# Fitting a nanobody to a bacterial S1 motif protein

The surface this nanobody covers on its target, a bacterial S1 motif domain-containing protein, consists mostly of strands and loops, with aromatic and aliphatic side chains among charged ones.

Target: MKIDPEKIKDVIGKGGATIRQITEESGATVDIENDGKVTIAAVDKAQADMAKRMIEDLTAEPEIGRIYDGVVARVLDFGAFVTFMPGKDGLVHISQLQDQRVEKTSDVVSEGDQVRVKLLEIDRQGKVRLTMKPSELGE

Starting nanobody: QVQLQESGGGLVEAGGSLRLSCLGSGLDSSFLELGWFRQAPGKEREFVASIDIKSGTTNYADSVKGRFTISRDNAKNTVYLQMSSLKPEDTAVYYCAGLTRSFEEVWGQGTQVTVSS

Structure prediction before any mutation:
């Protein structure tokens, strides 16, 4: 597989900590070249797939229209603040919590809830808006 | 530091109309979204209406759709809630609120709206 060369540092991590964790958790061996070429060696496909997924998650940019598994970090009156990628969060507006009427965000979600969210937009400052509407998630 | 100040509350007969105002400096630069919430005696605060600062998109609670209109006057740094066909169940303290670019909520002090039958 190949990653953006600028993302190599995110995969390696401080002192190699991140790439070592990938190796330990997946059981795969990972080698990264300066041009972003990544070689994954494993004894079976499951280990290779796990390592590949871990690297993809570290190098991924948020994608409009993609569905993510997230965690509710804060419950606000305007909606829920959801962490949908490591170090990245967005707002599920109260109008986006369900297809039907929601009077209070706390009626639908609590801090720590695991939720599925679809990325609706990213503004020019990088602020993310999400939806939890079942109709938007194909549920 | 941005502050929000409501005005326009009062006593009104059922079926009547009232316009609430929310003044705040730097609304365009400070907030992603502005809105109105209300809290009736013995109830939790609930969403009424909101307006996205960038797009102008509005959202309303089902209980107020068709009766309330949120709007904004950029030149006056003011957000309005036009309330029509008021009912006794609309009686509440109405709060102007803003969601900042850091996803923090800023609240006004509230203004009382009382709808008599």
């Amino acid at each position: 597989m190949k990653i953006d060369p600028e993302k190599i540092k995110d995969v390696i991590g401080k002192g190699g900590a991140t790439i070592r964790q990938i190796t330990e958790e997946s059981g795969a061996t990972v080698d990264i070249e300066n041009d972003g070429k990544v070689t994954i060696a494993a004894v079976d496909k499951a280990q290779a797939d796990m390592a590949k997924r871990m690297i993809e998650d570290l190098t991924a940019e948020p994608e409009i229209g993609r569905i993510y598994d997230g965690v509710v970090a804060r419950v606000l009156d305007f909606g829920a603040f959801v962490t949908f990628m490591p170090g990245k969060d967005g707002l599920v507006h109260i109008s986006q919590l369900q297809d039907q009427r929601v009077e209070k965000t706390s009626d639908v979600v609590s801090e720590g809830d695991q939720v599925r969210v679809k990325l609706l937009e990213i503004d020019r400052q990088g602020k993310v808006r999400l939806t939890m509407k079942p109709s938007e998630l194909g549920e | 530091q941005v502050q929000l100040q409501e005005s326009g509350g009062g006593l009104v007969e059922a079926g009547g109309s009232l316009r609430l105002s929310c003044l705040g400096s730097g609304l365009d630069s400070s907030f992603l979204e502005l809105g109105w919430f209300r809290q009736a005696p013995g109830k939790e605060r609930e969403f009424v209406a909101s307006i996205d600062i960038k797009s102008g998109t509005t959202n309303y609670a089902d209980s107020v759709k068709g009766r309330f209109t949120i709007s904004r006057d950029n030149a006056k740094n003011t957000v309005y809630l036009q309330m029509s066909s008021l009912k006794p169940e609309d009686t509440a303290v109405y709060y102007c609120a803003g969601l900042t670019r850091s996803f923090e909520e800023v609240w006004g002090q509230g203004t009382q709206v009382t709808v008599s039958s």

All structures and outcomes here are computed predictions, with no experiment behind them. Residues are numbered sequentially along each chain, not by an antibody scheme. Every swap is made in the binder, and each trial is compared with the current lead, which carries forward unchanged unless a variant beats it.

## Ala97Tyr and Glu105Tyr

In CDR3, Ala97 rests on target Phe78, while Glu105 lies along target Leu76, Asp77 and Phe78, hydrogen-bonding to the backbone of the last two. Tighter or looser binding with two tyrosines?

Far looser, by prediction, with no reliable binding pose. Added bulk, lost hydrogen bonds or both could be responsible.

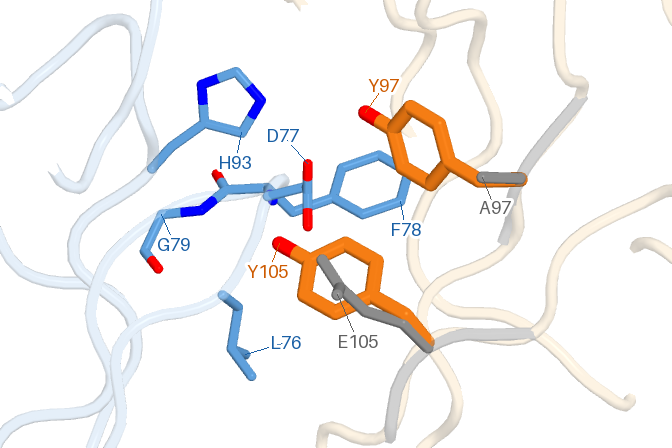
Ala97Tyr and Glu105Tyr overlaid on the earlier pose near target Asp77 and Phe78, with old side chains gray, new ones orange and target residues blue. In every panel, a dashed line is a polar contact in that particular model; the text counts only contacts that most of the models share.

## Gly35Phe and Leu99Ile

Gly35 in CDR1 grazes target Phe78, and Leu99 in CDR3 sits against target Phe78 and Leu91. Do phenylalanine and isoleucine make a weaker binder?

Yes, a much weaker one is predicted, and its placement is uncertain. Either swap might disturb the fit around target Phe78.

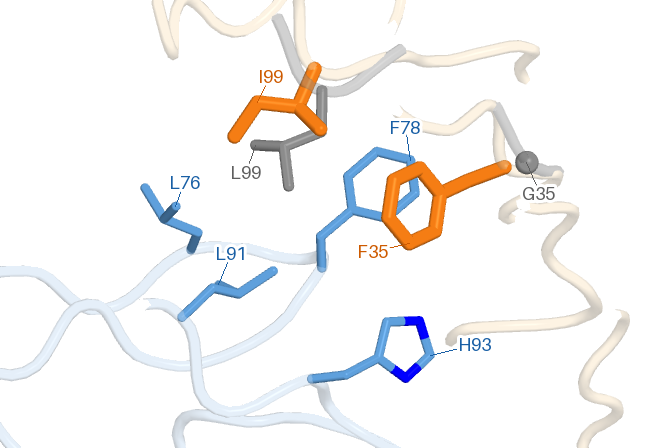
Gly35Phe and Leu99Ile overlaid on the earlier pose, beside target Phe78 and Leu91.

## Leu99Val

Would shortening Leu99 to valine, with no other swap, hurt the hold on target Phe78 and Leu91?

Yes, it is predicted to hurt badly, leaving no convincing complex. Valine is still hydrophobic, so leucine's reach and shape probably matter.

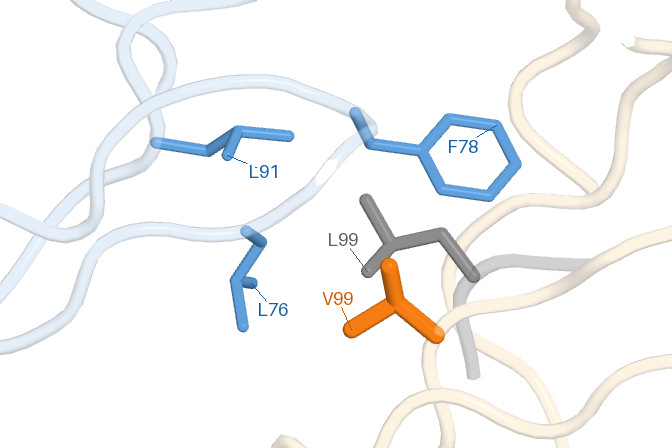
Leu99Val beside target Leu76, Phe78 and Leu91.

## Gly98Lys and Glu105Ser

Gly98 in CDR3 brushes target Phe78, and Glu105 bonds to that loop's backbone. Is binding tighter or looser with lysine and serine?

Much looser binding is expected, with no settled pose. Lysine may not fit, or serine may fall short of the backbone.

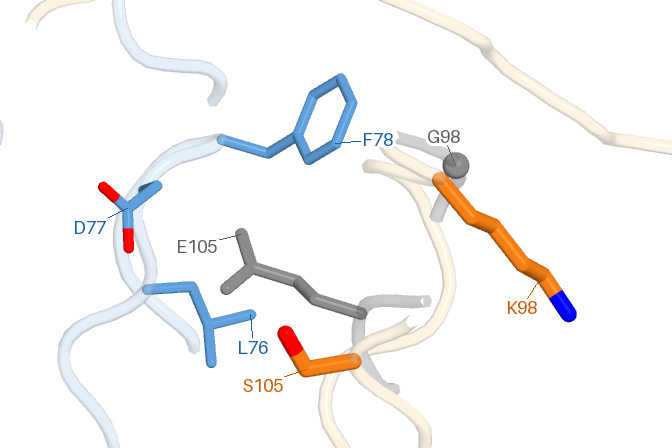
Gly98Lys and Glu105Ser overlaid on the earlier pose, near target Leu76, Asp77 and Phe78.

## Gly35Asn and Phe103Leu

Gly35 skims target Phe78. Phe103 in CDR3 lies against target Phe81, Leu91 and Lys127, and its backbone bonds to target Arg74. Do asparagine and leucine weaken the binder?

Yes, greatly, in the prediction, and no dependable pose emerges. Crowding at position 35 is plausible, but the two effects cannot be separated.

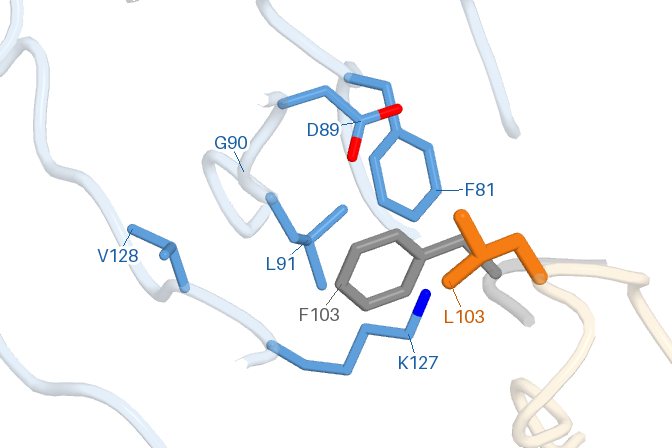
Phe103Leu among target Phe81, Leu91 and Lys127.

## Ala97Trp

Ala97 offers target Phe78 just a methyl group. Would tryptophan hurt how the binder sticks?

Yes, the predicted harm is large, and the binder has no clear placement. As with the earlier tyrosine, a ring may need more room than this spot offers.

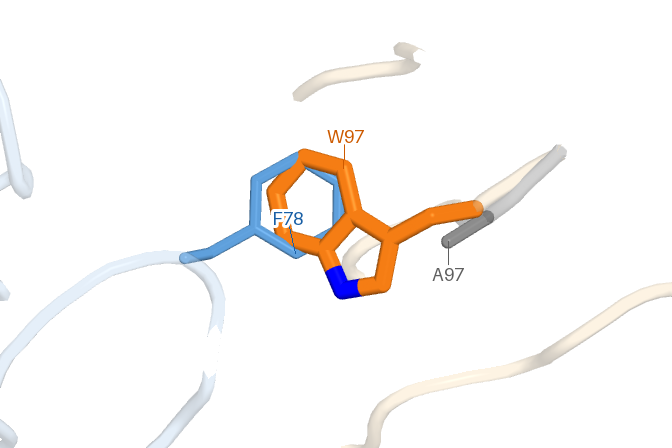
Ala97Trp overlaid on the earlier pose at target Phe78.

## Leu32Tyr and Lys54Ser

Leu32 in CDR1 only brushes target Asp123 and Arg129, as Lys54 in CDR2 does target Asp123 and Arg124. Tighter or looser with tyrosine and serine?

Tighter, as computed, and this becomes the current lead. Tyr32 settles against target Gln125 and Lys127, although binder Phe103 leaves target Leu91. The gain could reflect the new packing, or one less positive charge near the target's arginines.

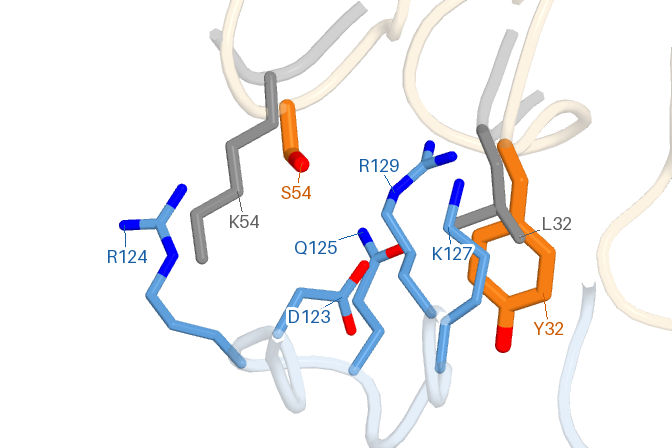
Leu32Tyr and Lys54Ser near target Asp123, Gln125 and Lys127.

## Ser50Ala

Ser50 in CDR2 hydrogen-bonds to target His93. Does alanine make this a weaker binder?

Yes, far weaker by prediction, with no trustworthy pose. Only a hydroxyl is removed, which suggests that its hydrogen bond matters.

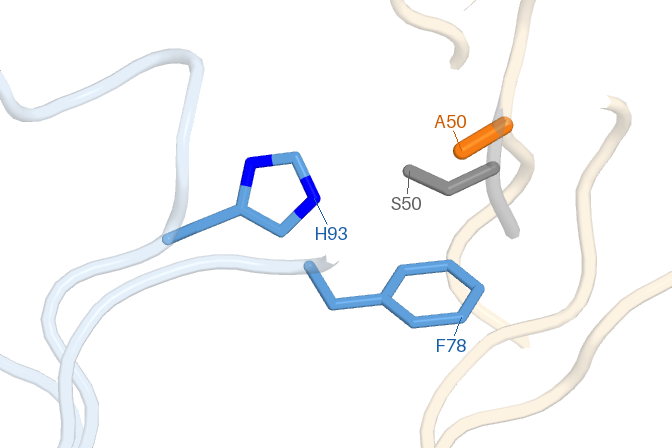
Ser50Ala beside target Phe78 and His93.

## Gly35Ala

Gly35 makes only glancing contact with target Phe78. Would adding alanine's methyl group hurt?

Yes, it is expected to hurt severely, and the complex becomes uncertain. This binding arrangement seems to need the space, or the backbone freedom, that glycine provides.

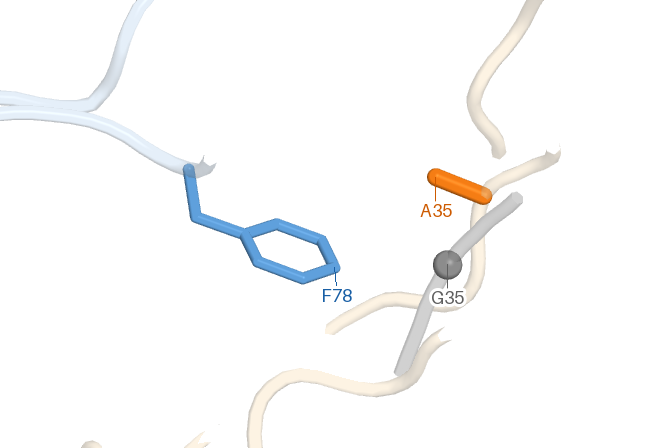
Gly35Ala next to target Phe78.

## Leu99Lys and Phe103Trp

Leu99 rests on target Phe78, while Phe103 meets target Phe81 and Lys127 and bonds to target Arg74. Tighter or looser with lysine and tryptophan?

Far looser is the prediction, without a credible pose. Burying a charge could be costly, as could accommodating the larger ring.

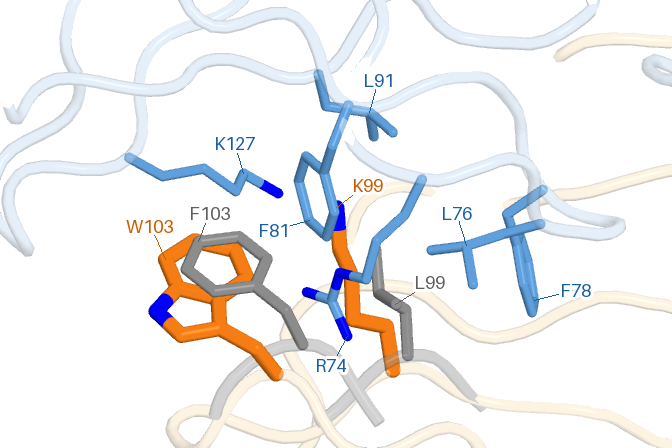
Leu99Lys and Phe103Trp overlaid on the earlier pose, near target Phe78, Phe81 and Lys127.

## Gly35Pro and Asn59Phe

Gly35 borders target Phe78. Asn59 in CDR2 contacts target His93 and Ser95, hydrogen-bonding to the serine. Do proline and phenylalanine weaken binding?

Yes, modelled binding is weaker, and the pose shifts. Phe59 lies against target Arg101, Val102 and Glu103, while Pro35 grazes target Phe78 and Arg101. Binder Glu33 gains a salt bridge to target Arg101 but loses its packing against target Phe78 and its hydrogen bond to target His93. The new contacts apparently do not repay the losses.

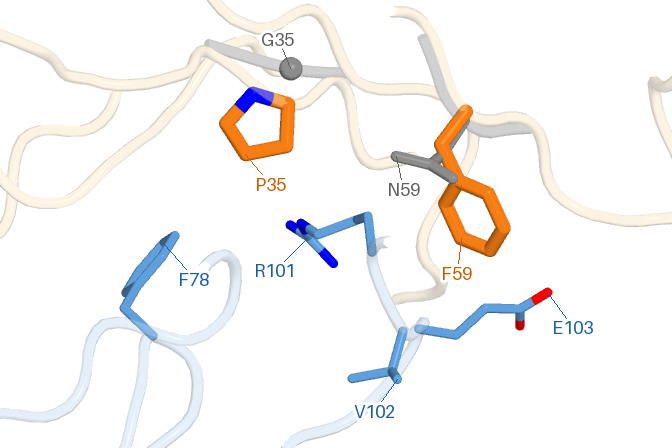
Gly35Pro and Asn59Phe near target Phe78, Arg101 and Glu103, with the old binder overlaid on the new pose.

## Leu99Trp

Leu99 presses against target Phe78. Would tryptophan's broader surface hurt the binder's grip?

Yes, a large loss is predicted, with no well-defined pose. Since the smaller valine also fares badly, this site appears selective for size and shape.

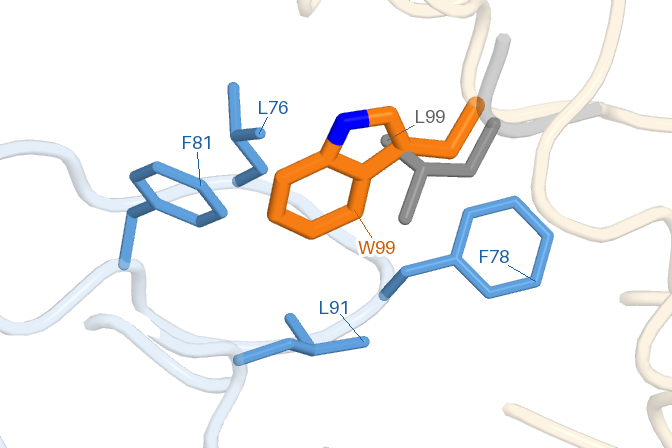
Leu99Trp among target Leu76, Phe78, Phe81 and Leu91.

## Tyr32Phe and Phe103Pro

Tyr32 contacts target Gln125 and Lys127, and Phe103 contacts target Arg74, Phe81 and Lys127. Tighter or looser with phenylalanine and proline?

Tighter, by prediction, so both swaps join the current lead. Phe32 nestles against target Phe81, Leu91 and Lys127. Pro103 keeps the backbone bond to target Arg74 and still touches target Phe81, which binder Leu99 now reaches too. The compact proline may make room for its neighbours on this hydrophobic patch, but neither swap can be credited alone.

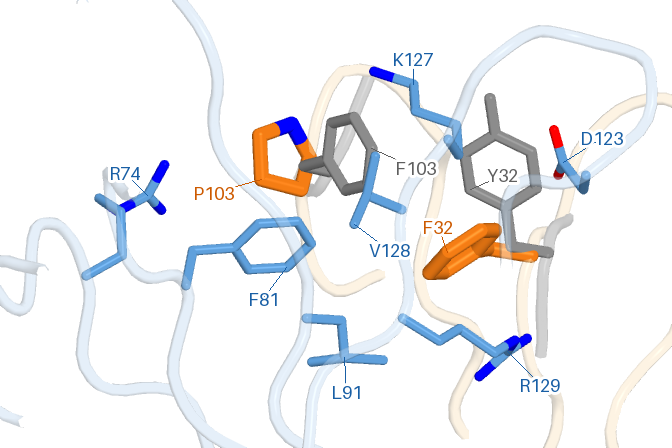
Tyr32Phe and Phe103Pro near target Arg74, Phe81, Leu91 and Lys127.

## Leu34Asn and Leu99Tyr

Leu34 in CDR1 hardly reaches target Phe78, whereas Leu99 now spans target Phe78, Phe81 and Leu91. Is the binder weaker with asparagine and tyrosine?

Yes, much weaker as modelled, and it cannot be placed reliably. Tyrosine may crowd the patch, or asparagine may unsettle the nanobody's own fold.

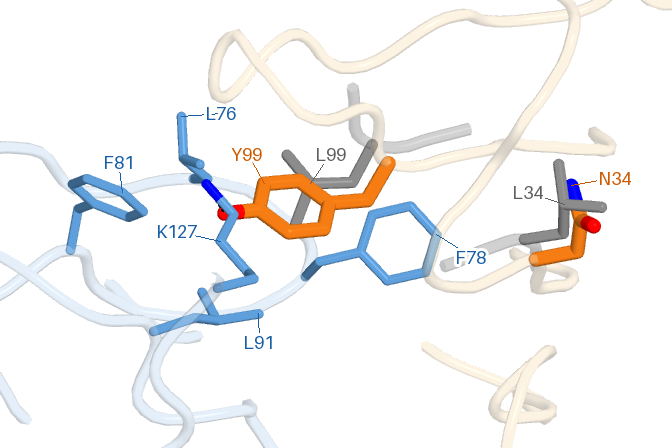
Leu34Asn and Leu99Tyr near target Phe78, Phe81 and Leu91.

## Ser54Arg and Leu99Trp

Ser54 lightly touches target Asp123, and Leu99 sits among target Phe78, Phe81 and Leu91. Would arginine and tryptophan hurt?

Yes, predicted binding suffers greatly, with no clear pose. Leu99Trp did similar damage alone in an earlier lead, so this says little about arginine.

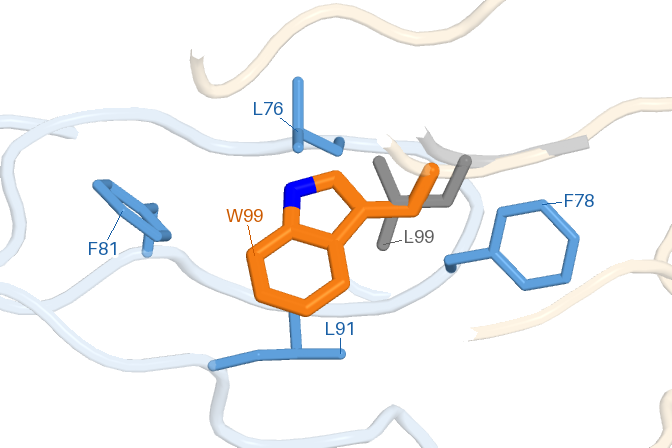
Leu99Trp beside target Phe78, Phe81 and Leu91.

## Phe32Leu

Phe32 lies against target Phe81, Leu91 and Lys127. Tighter or looser after a return to leucine?

Neither, really: predicted binding is about the same, and the current lead keeps Phe32. Leu32 retains only target Lys127, and binder Glu33 loses its hydrogen bond to target His93. The contacts do not explain why this costs so little.

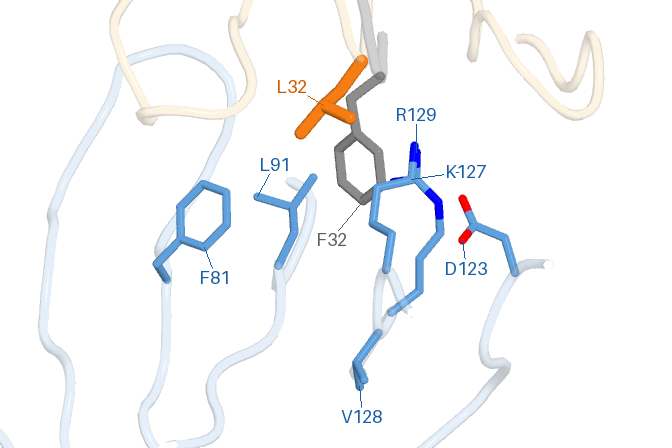
Phe32Leu near target Phe81, Leu91 and Lys127.

## Asn59Asp

Asn59 touches target His93 and hydrogen-bonds to target Ser95. Does aspartate, similar in shape but negatively charged, make a weaker binder?

Not weaker; it is predicted to be stronger, and becomes the current lead. Asp59 stays against target His93 and trades the serine contact for a salt bridge with target Arg101, a likely source of the gain. Elsewhere, binder Ser54 and the Phe31 backbone gain hydrogen bonds to target Asp123 and Lys127 respectively, while bonds from binder Glu33 to target His93 and binder Arg101 to target Gln125 disappear.

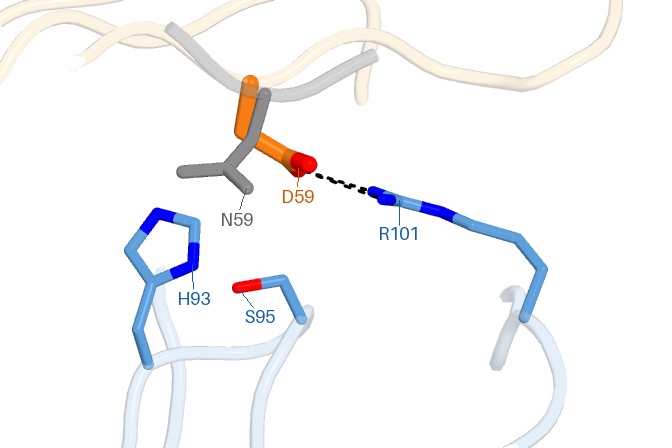
Asn59Asp with target His93, Ser95 and Arg101.

## Phe32Met and Asp59Leu

Phe32 now contacts target Phe81, Leu91, Lys127 and Arg129, while Asp59 touches target His93 and pairs with target Arg101. Would methionine and leucine hurt?

Yes, they are predicted to hurt. Met32 keeps only target Lys127, and Leu59 only target His93. Because leucine at position 32 was tolerated, the lost salt bridge is the likelier cause, though it is not isolated here.

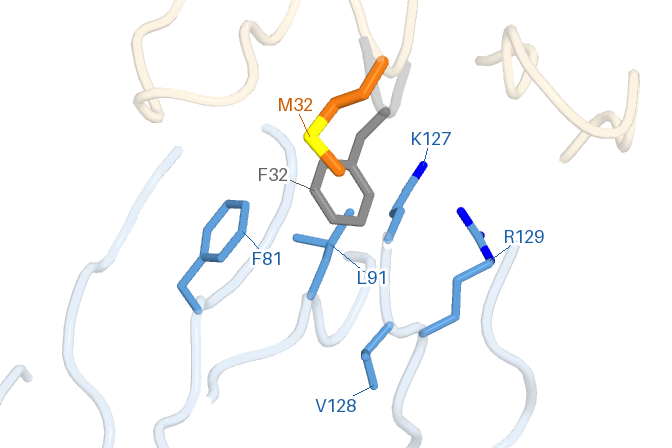
Phe32Met near target Phe81, Leu91, Lys127 and Arg129.

## What this target wants from a binder

The best design carries Leu32Phe, Lys54Ser, Asn59Asp and Phe103Pro. It is predicted to bind far better than the start, with a confidently modelled interface.

Final nanobody: QVQLQESGGGLVEAGGSLRLSCLGSGLDSSFFELGWFRQAPGKEREFVASIDISSGTTDYADSVKGRFTISRDNAKNTVYLQMSSLKPEDTAVYYCAGLTRSPEEVWGQGTQVTVSS

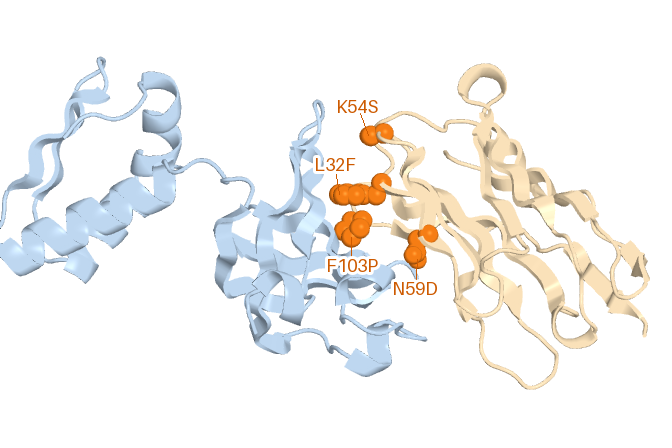
The whole final complex, with the target pale blue, the binder pale orange and side chains that differ from the start as orange spheres.

The predictions favor a close fit around target Phe78: glycine at binder position 35, a small residue such as alanine at 97, and leucine at 99, which also reaches target Phe81 and Leu91. There is more latitude nearby, where phenylalanine or leucine serves at binder position 32, and proline at 103 preserves the backbone bond to target Arg74.

Among polar residues, they favor the binder's Ser50 hydroxyl facing target His93 and an acidic Asp59 facing target Arg101. The modelled interface also includes salt bridges from binder Glu33 and Asp52 to target Arg129, and framework contacts from Phe37, Arg45 and Trp107 to target Asp77, none of them tested by a swap. Binder Glu105 bonds to the backbone of the target's Phe78 loop and seems worth keeping, although it is never changed alone.

The predictions argue against adding a side chain at binder position 35, placing a large ring at 97, shrinking or enlarging Leu99, removing the hydroxyl at 50, or giving up the negative charge at 59.